A binder at this site on an AsnC family transcriptional regulator from Paenibacillus must satisfy two kinds of chemistry at once. The edge of a β-strand offers backbone hydrogen bonds, while the helical surface beside it mixes nonpolar side chains with charged ones. Every structure and binding outcome here comes from computation, not experiment.

Target sequence: MLDSIDNHILQRLAQNSRISYTDLAKEVGLSGVAVKERIDKLVNQGIIEQFSIVVNAEKLGKKISAYLELEVEPAHLNTIVEELKANEQVAVLYEMTGACLLHVHILVEDMDQMEQFMHESIYALTGILRVENQILLKRHKNQDGLNI

Starting sequence of the 84-residue minibinder: GRSRLTFRARSYIAKDGSALYVTIYDDEGNILFELYADENGIEMRFYPVDLDEEDREILEEYARFYARIFRRLIRRRRRRRRRR

Backbone model:
């Protein structure tokens, strides 16, 4: 079970994962070693799944983001999921409740790459029944939904 | 800085892959454009709405985007049938 110190550690790391163990220890009244042991335990228990970074995809040349909802035939669900999981342009993939619904976030460089993705990676798949998407013509705004 | 008009698209694909249908609609749900495609070709319709010239050009670009995709899909399916 998590105690109040564990919850404080999680909150502080969520705000800034580069906070030092020394500073965190001062906040909770422990030694730096004790804070490290608590964090290691949270990782080992799977409460902290990973340490990673959030990047600005636009500055990496990915100017277009799109949100897709796919309705798929149950017989093809597993194949479609595996193909989308392997696609480097797919940033997020969730299977949703309901009639075999997939939620897909993609990042591509431009509209030509968007067209290629939709043709080769979505419409060319067997078992896609319905596609809902939001298409953005001009990429002058960041898509905050992709920077969770 | 005024936000651009956002278009959304919804497409349906027949279970046997024989037909495709897409609508483009605005953020209020008004249908602006539809396209139907099967072995016989592509049929398109723009709905009569009051769009300024810039928004009309944007809609036409999206319509061509889907027309290009669906033409390629129809051509690909014709090849698969000939190989059987």
């Amino acid at each position: 079970m998590l105690d109040s110190i564990d919850n404080h550690i999680l909150q502080r790391l969520a705000q800034n994962s580069r906070i030092s163990y020394t500073d965190l220890a001062k906040e909770v009244g422990l030694s730096g070693v004790a804070v490290k042991e608590r964090i290691d335990k949270l990782v080992n228990q799977g409460i902290i799944e990973q340490f990673s970074i959030v990047v600005n995809a636009e500055k990496l040349g990915k100017k277009i983001s799109a949100y897709l909802e796919l309705e798929v035939e149950p017989a093809h669900l597993n194949t479609i999921v595996e193909e989308l999981k392997a696609n480097e342009q797919v940033a997020v993939l969730y299977e949703m409740t309901g009639a075999c619904l997939l939620h897909v976030h993609i990042l591509v460089e431009d509209m030509d790459q968007m067209e290629q993705f939709m043709h080769e990676s979505i419409y060319a798949l067997t078992g896609i029944l319905r596609v809902e998407n939001q298409i953005l013509l001009k990429r002058h705004k960041n898509q905050d939904g992709l920077n969770i | 800085g005024r936000s651009r008009l956002t278009f959304r698209a919804r497409s349906y694909i027949a279970k046997d892959g024989s037909a495709l249908y897409v609508t483009i609609y605005d953020d209020e749900g008004n249908i602006l454009f539809e396209l139907y495609a099967d072995e016989n070709g592509i049929e398109m319709r723009f709905y009569p709405v009051d769009l300024d010239e810039e928004d009309r050009e944007i809609l036409e670009e999206y319509a061509r985007f889907y027309a290009r995709i669906f033409r390629r899909l129809i051509r690909r399916r014709r090849r698969r049938r000939r190989r059987r």

The binder's first strand pairs with the target's strand from Leu129 to Ile135, and its helix lies across target Met111, Met114, Glu115, His119 and Tyr123. Each variant edits the binder and is compared with the template, the best design up to that point.

## Variant 1: Phe70Tyr

Phe70Tyr is predicted to be a large setback. In the template, this helix phenylalanine rests against target Tyr123; with tyrosine, the complex cannot be modelled reliably. The only addition is a hydroxyl group, which may lack room or a hydrogen-bonding partner. Phe70 stays.

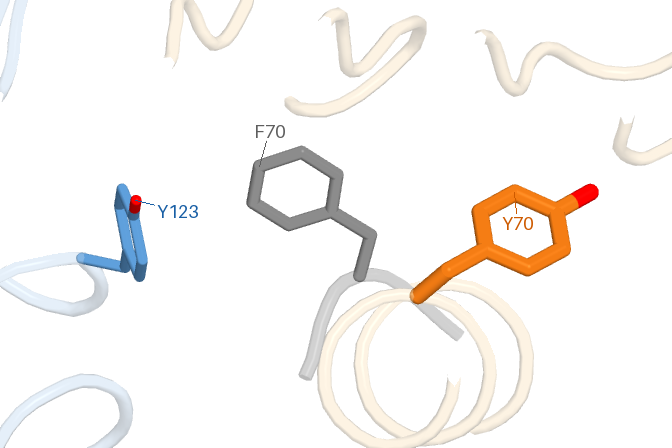
Phe70Tyr beside target Tyr123, with the old side chain gray, the new one orange and target residues blue. Dashes in these pictures mark polar contacts in a single prediction; the description keeps to bonds found in a majority of the models.

## Variant 2: Tyr66Asn

Tyr66Asn weakens predicted affinity. From the binder's helix, Tyr66 both contacts target Tyr123 and hydrogen-bonds to target Asn133. The variant yields no dependable binding geometry. Asparagine can form hydrogen bonds, but probably lacks the reach and ring surface to do both jobs, and the edit is dropped.

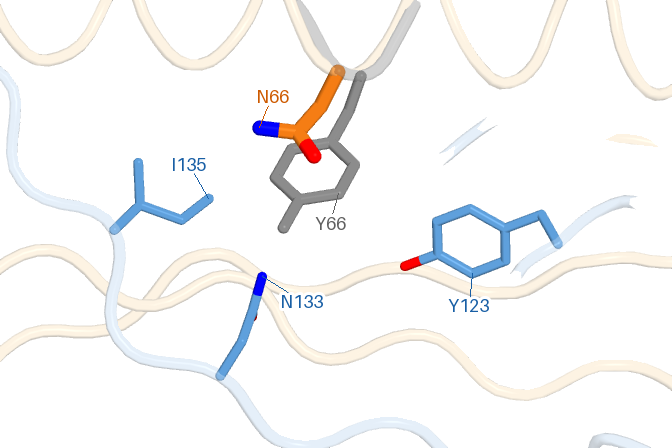
Tyr66Asn laid onto the earlier design's pose, with target Tyr123, Asn133 and Ile135.

## Variant 3: Arg76Glu

For Arg76Glu, the computed outcome is positive for binding. This helix position trades a salt bridge to target Glu120 for a hydrogen bond to target His119, and binder Tyr62 gains contact with target Met111. Removing a long cation from an arginine-rich helix may matter as much as the new bond. The variant becomes the template.

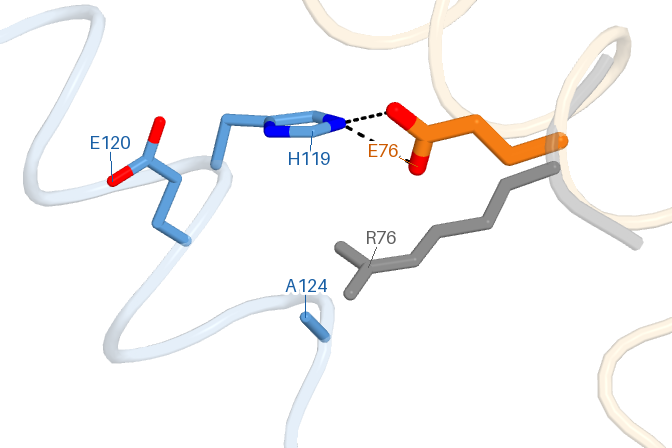
Arg76Glu with target His119, Glu120 and Ala124.

## Variant 4: Phe65Tyr

Phe65Tyr hurts predicted binding. On the binder's helix, Phe65 lies against target Met111, Met114, Glu115 and Met118. Tyrosine keeps all but Met118. Elsewhere, binder Ser11 gains a hydrogen bond to the backbone of target Val131, but binder Arg10 and Tyr66 lose packing against target Glu132 and Tyr123, respectively. A hydroxyl plausibly suits this methionine-rich patch poorly. The edit is discarded.

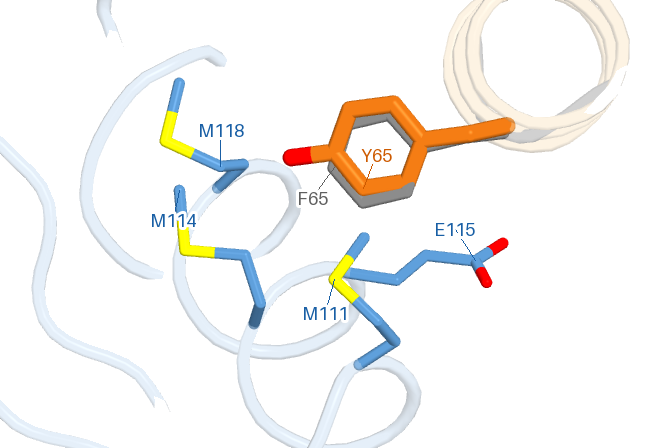
Phe65Tyr with target Met111, Met114, Glu115 and Met118.

## Variant 5: Arg83Ala

With Arg83Ala, predicted affinity is essentially preserved. The position lies at the far end of the binder's helix, where neither side chain makes lasting contact with the target, so there is little to gain or lose. The template is unchanged.

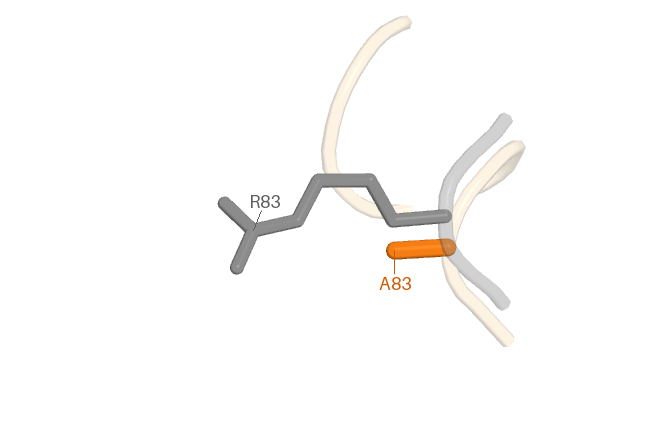
Arg83Ala, with no target residue near enough to draw.

## Variant 6: Phe7Met and Ala9Ser

Together, Phe7Met and Ala9Ser are a neutral change in the prediction. Both sit in the binder's first strand. Phe7 only grazes target Gln134, and methionine grazes Gln134 and Asn133. Position 9 bonds to target Asn133 through its backbone, which serine does just as alanine does. The extra bond from binder Ser11 to target Val131 appears again, without evident benefit. Neither edit is kept.

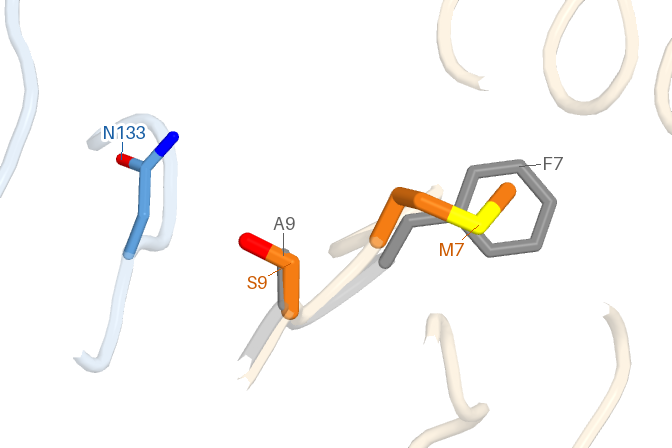
Phe7Met and Ala9Ser with target Asn133.

## Variant 7: Arg10His

Arg10His greatly weakens predicted affinity. Arg10, on the pairing strand, forms a salt bridge with target Glu132 and lies against target Arg130 despite their like charges. With histidine, no trustworthy placement of the binder emerges. Shorter and mostly uncharged, histidine probably cannot replace the salt bridge. Arg10 stays.

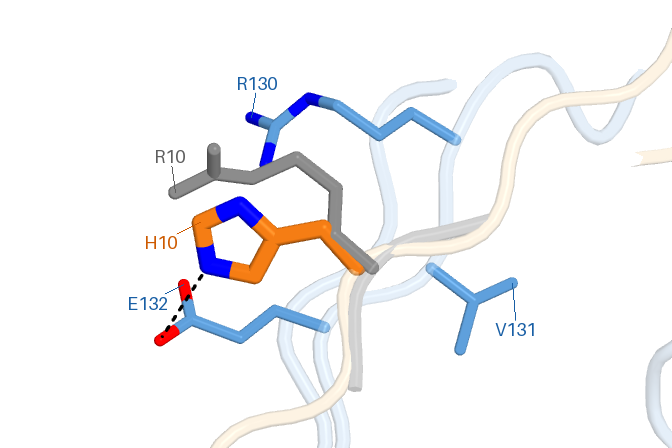
Arg10His with target Arg130, Val131 and Glu132.

## Variant 8: Leu73Lys

The computed outcome of Leu73Lys is negative for binding. On the helix, Leu73 nestles against target His119 and Tyr123, whereas lysine hydrogen-bonds to the Tyr123 backbone. Binder Tyr66 also loses contact with Tyr123, and binder Ile69 with His119, although the extra bond from binder Ser11 recurs. The new polar contacts apparently do not repay the lost packing around these rings, and Leu73 is retained.

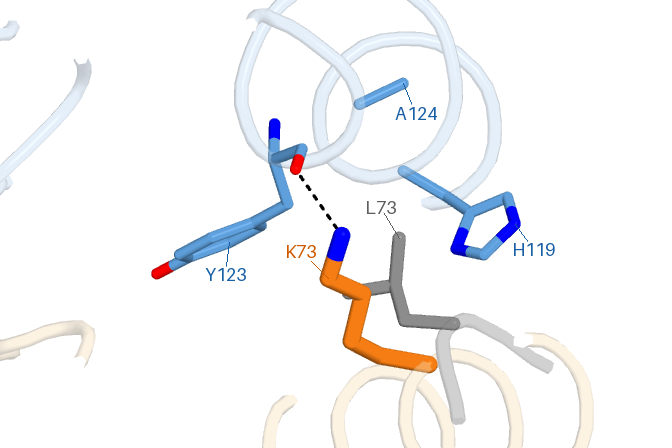
Leu73Lys with target His119, Tyr123 and Ala124.

## Variant 9: Ala9Val and Glu76Ile

Combining Ala9Val and Glu76Ile hurts predicted binding severely. In the template, the binder's strand bonds to target Asn133 at Ala9, and its helix to target His119 at Glu76. The variant's binding geometry is too uncertain to read. Branched valine may crowd the paired strands, and isoleucine has no side-chain hydrogen bond to offer, but the two effects cannot be separated. Both edits are dropped.

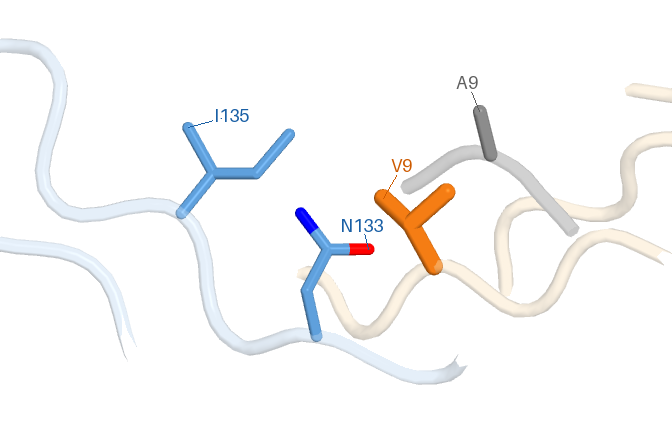
Ala9Val with target Asn133 and Ile135.

## Variant 10: Lys15Ile and Tyr62Met

When Lys15Ile and Tyr62Met are made together, predicted affinity slips. Lys15, in a binder loop, lies along target Glu73 and Leu129, which the shorter isoleucine scarcely reaches. Tyr62, on the helix, covers target Met111 and Ile135, while methionine holds no stable contact. Binder Tyr66 also loses its packing with target Tyr123. Either edit could be responsible, and neither is kept.

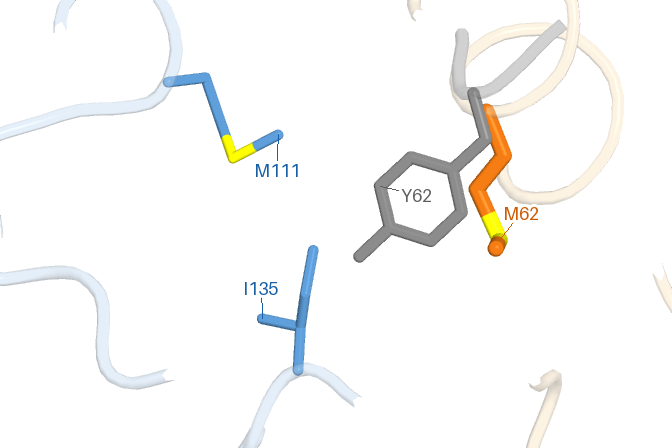
Tyr62Met with target Met111 and Ile135.

## Variant 11: Phe65Met

Phe65Met is a predicted improvement. Methionine keeps the helix in contact with target Met111, Met114 and Glu115, and binder Glu61 now also meets Met111. Contact from position 65 to target Met118 disappears, as it does with tyrosine, so that loss alone cannot explain either result. A flexible, nonpolar chain may fit among the target's methionines better than a rigid ring. This variant becomes the template.

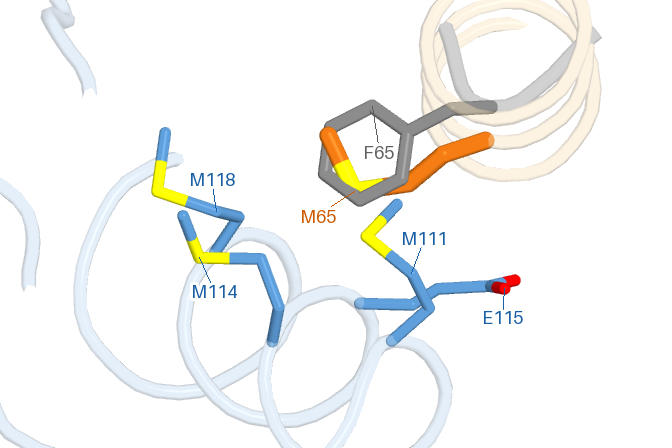
Phe65Met with target Met111, Met114, Glu115 and Met118.

## Variant 12: Ala9Ser

Ala9Ser alone leaves predicted affinity about as it is. The strand's backbone bond to target Asn133 persists, though binder Arg8 loses a hydrogen bond to target Gln134. As in variant 6, a small side chain seems sufficient where the backbone does the work. The template keeps alanine.

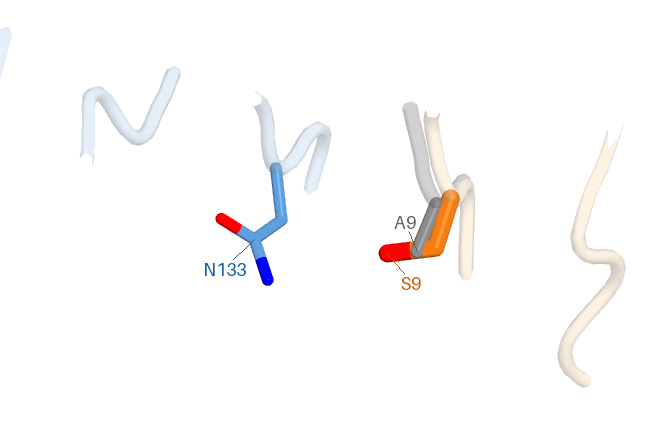
Ala9Ser with target Asn133.

## Variant 13: Tyr25Lys and Arg72Lys

For Tyr25Lys with Arg72Lys, the computed outcome is positive for binding. Position 25, in the binder's second strand, gives up its hydrogen bond to target Glu132, while binder Arg8 gains a salt bridge to that residue. On the helix, Lys72 keeps arginine's contact with target His119 and adds a salt bridge to target Glu115. Better charge pairing is a plausible cause, though neither edit can be credited alone. Both enter the template.

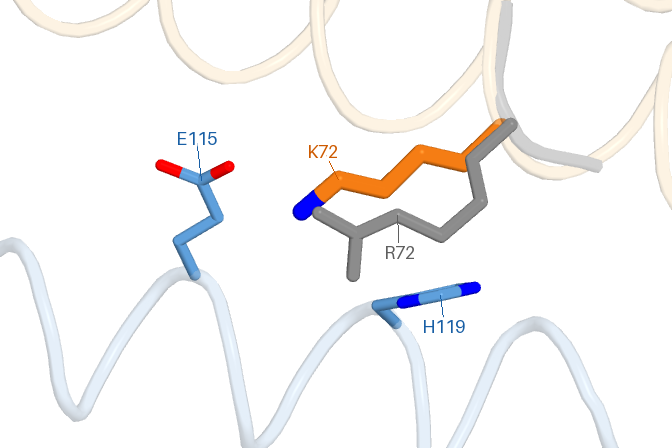
Arg72Lys with target Glu115 and His119.

## Variant 14: Ile58Leu

Ile58Leu hurts predicted binding. On the binder's helix, Ile58 just brushes target Leu137, and leucine makes no consistent contact. The side chains differ only in branching, and so small a change in contacts does not readily explain the result. Ile58 stays.

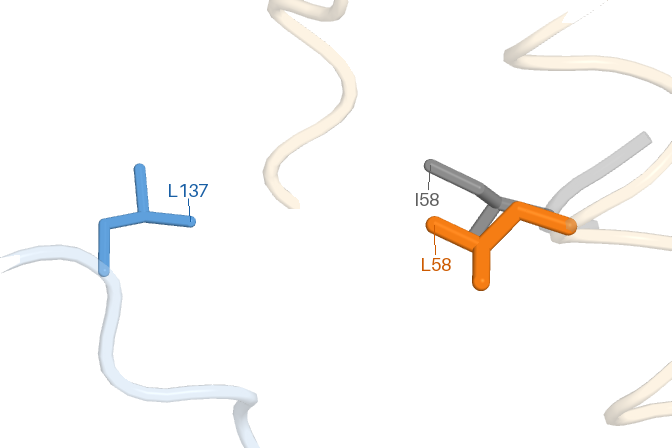
Ile58Leu with target Leu137.

## Variant 15: Glu76Thr

With Glu76Thr, predicted affinity holds about level. The shorter threonine loses the hydrogen bond from the helix to target His119, while binder Met65 gains contact with target Met118. That bond therefore seems dispensable, which suggests that variant 3 benefits chiefly from removing arginine. The template keeps Glu76.

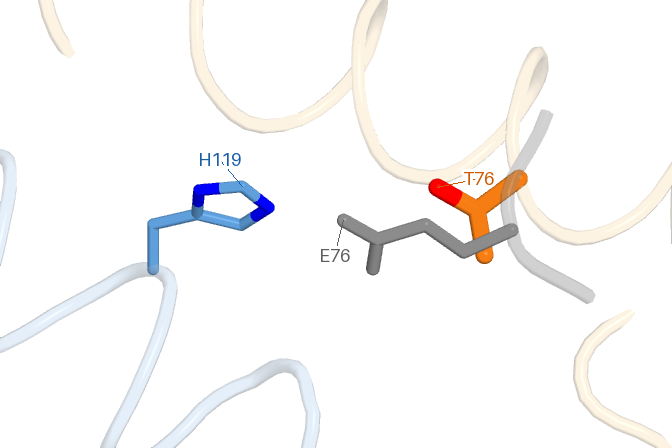
Glu76Thr with target His119.

## Variant 16: Glu61Leu and Met65Phe

Glu61Leu with Met65Phe is a large predicted setback. On the helix, leucine fails to keep glutamate's contact with target Met111, despite being more hydrophobic. Phe65 reaches target Met118 in addition to methionine's partners, but binder Ile69 loses Met118. Variant 11 suggests that restoring the ring accounts for some of the cost; the share due to Leu61 is unknown. Both edits are discarded.

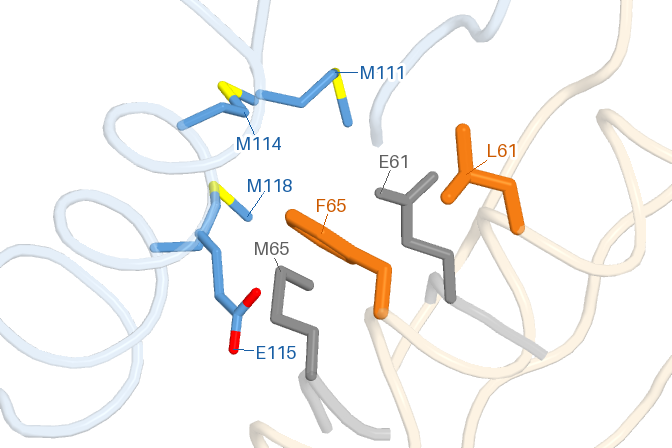
Glu61Leu and Met65Phe with target Met111, Met114, Glu115 and Met118.

## Variant 17: Tyr62Gln

Tyr62Gln weakens predicted affinity. Tyrosine spans target Met111 and Ile135 from the binder's helix, while glutamine only skims them, and binder Ile69 loses contact with target Met118. Methionine also fails to hold these partners in variant 10, so a broad ring seems best suited to bridging the target's helix and strand here. Tyr62 stays.

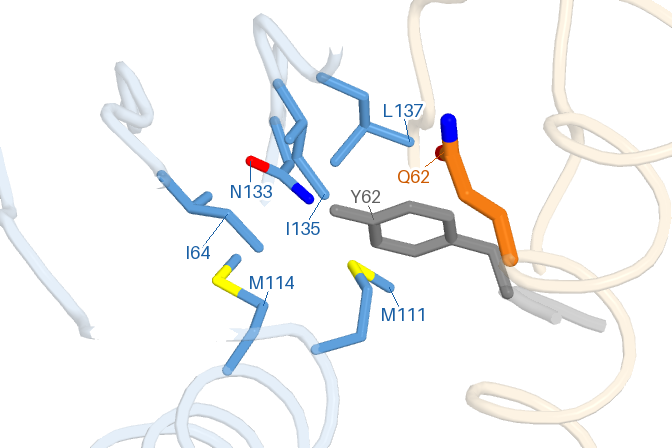
Tyr62Gln with target Ile64, Met111, Met114, Asn133, Ile135 and Leu137.

## The resulting design

The best design overall is variant 13, which carries Tyr25Lys, Phe65Met, Arg72Lys and Arg76Glu. It is predicted to bind far better than the starting design, and its interface is modelled with confidence.

Final sequence: GRSRLTFRARSYIAKDGSALYVTIKDDEGNILFELYADENGIEMRFYPVDLDEEDREILEEYARMYARIFRKLIRERRRRRRRR

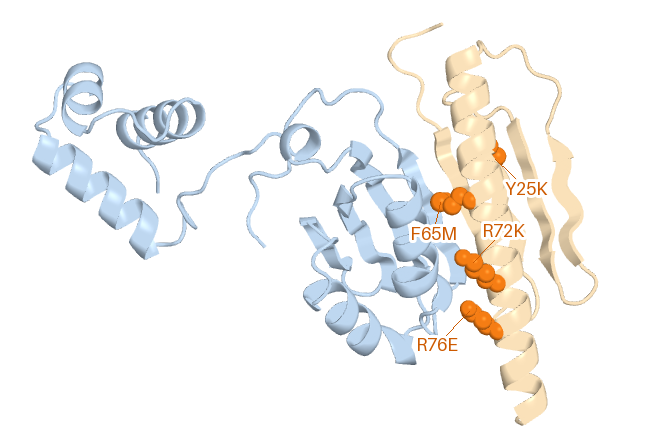
The final complex, with the target pale blue, the binder pale orange and side chains that differ from the start as orange spheres.

Along the target's strand, the predictions favor backbone pairing from binder positions 9, 11 and 13 to Asn133, Val131 and Leu129. Binder position 9 accepts small side chains, alanine or serine, and position 10 favors arginine beside target Glu132.

Around target Tyr123 and His119, they favor close packing by binder Tyr66, Ile69, Phe70 and Leu73, with Tyr66 also bonding to target Asn133. The target's methionine patch is best served by flexible methionine at binder position 65, alongside a tyrosine at 62 that reaches target Ile135. Isoleucine is preferred to leucine at binder position 58. The best design also pairs binder Arg68 and Lys72 with target Glu115, and binder Arg8 with target Glu132, though these bridges are not tested individually. Binder position 76 accepts glutamate or threonine.

The predictions argue against tyrosine at binder positions 65 and 70, smaller polar replacements for the rings at 62 and 66, histidine at 10, lysine at 73 and arginine at 76. Here, an added hydrogen bond seems a poor exchange for well-fitted nonpolar packing.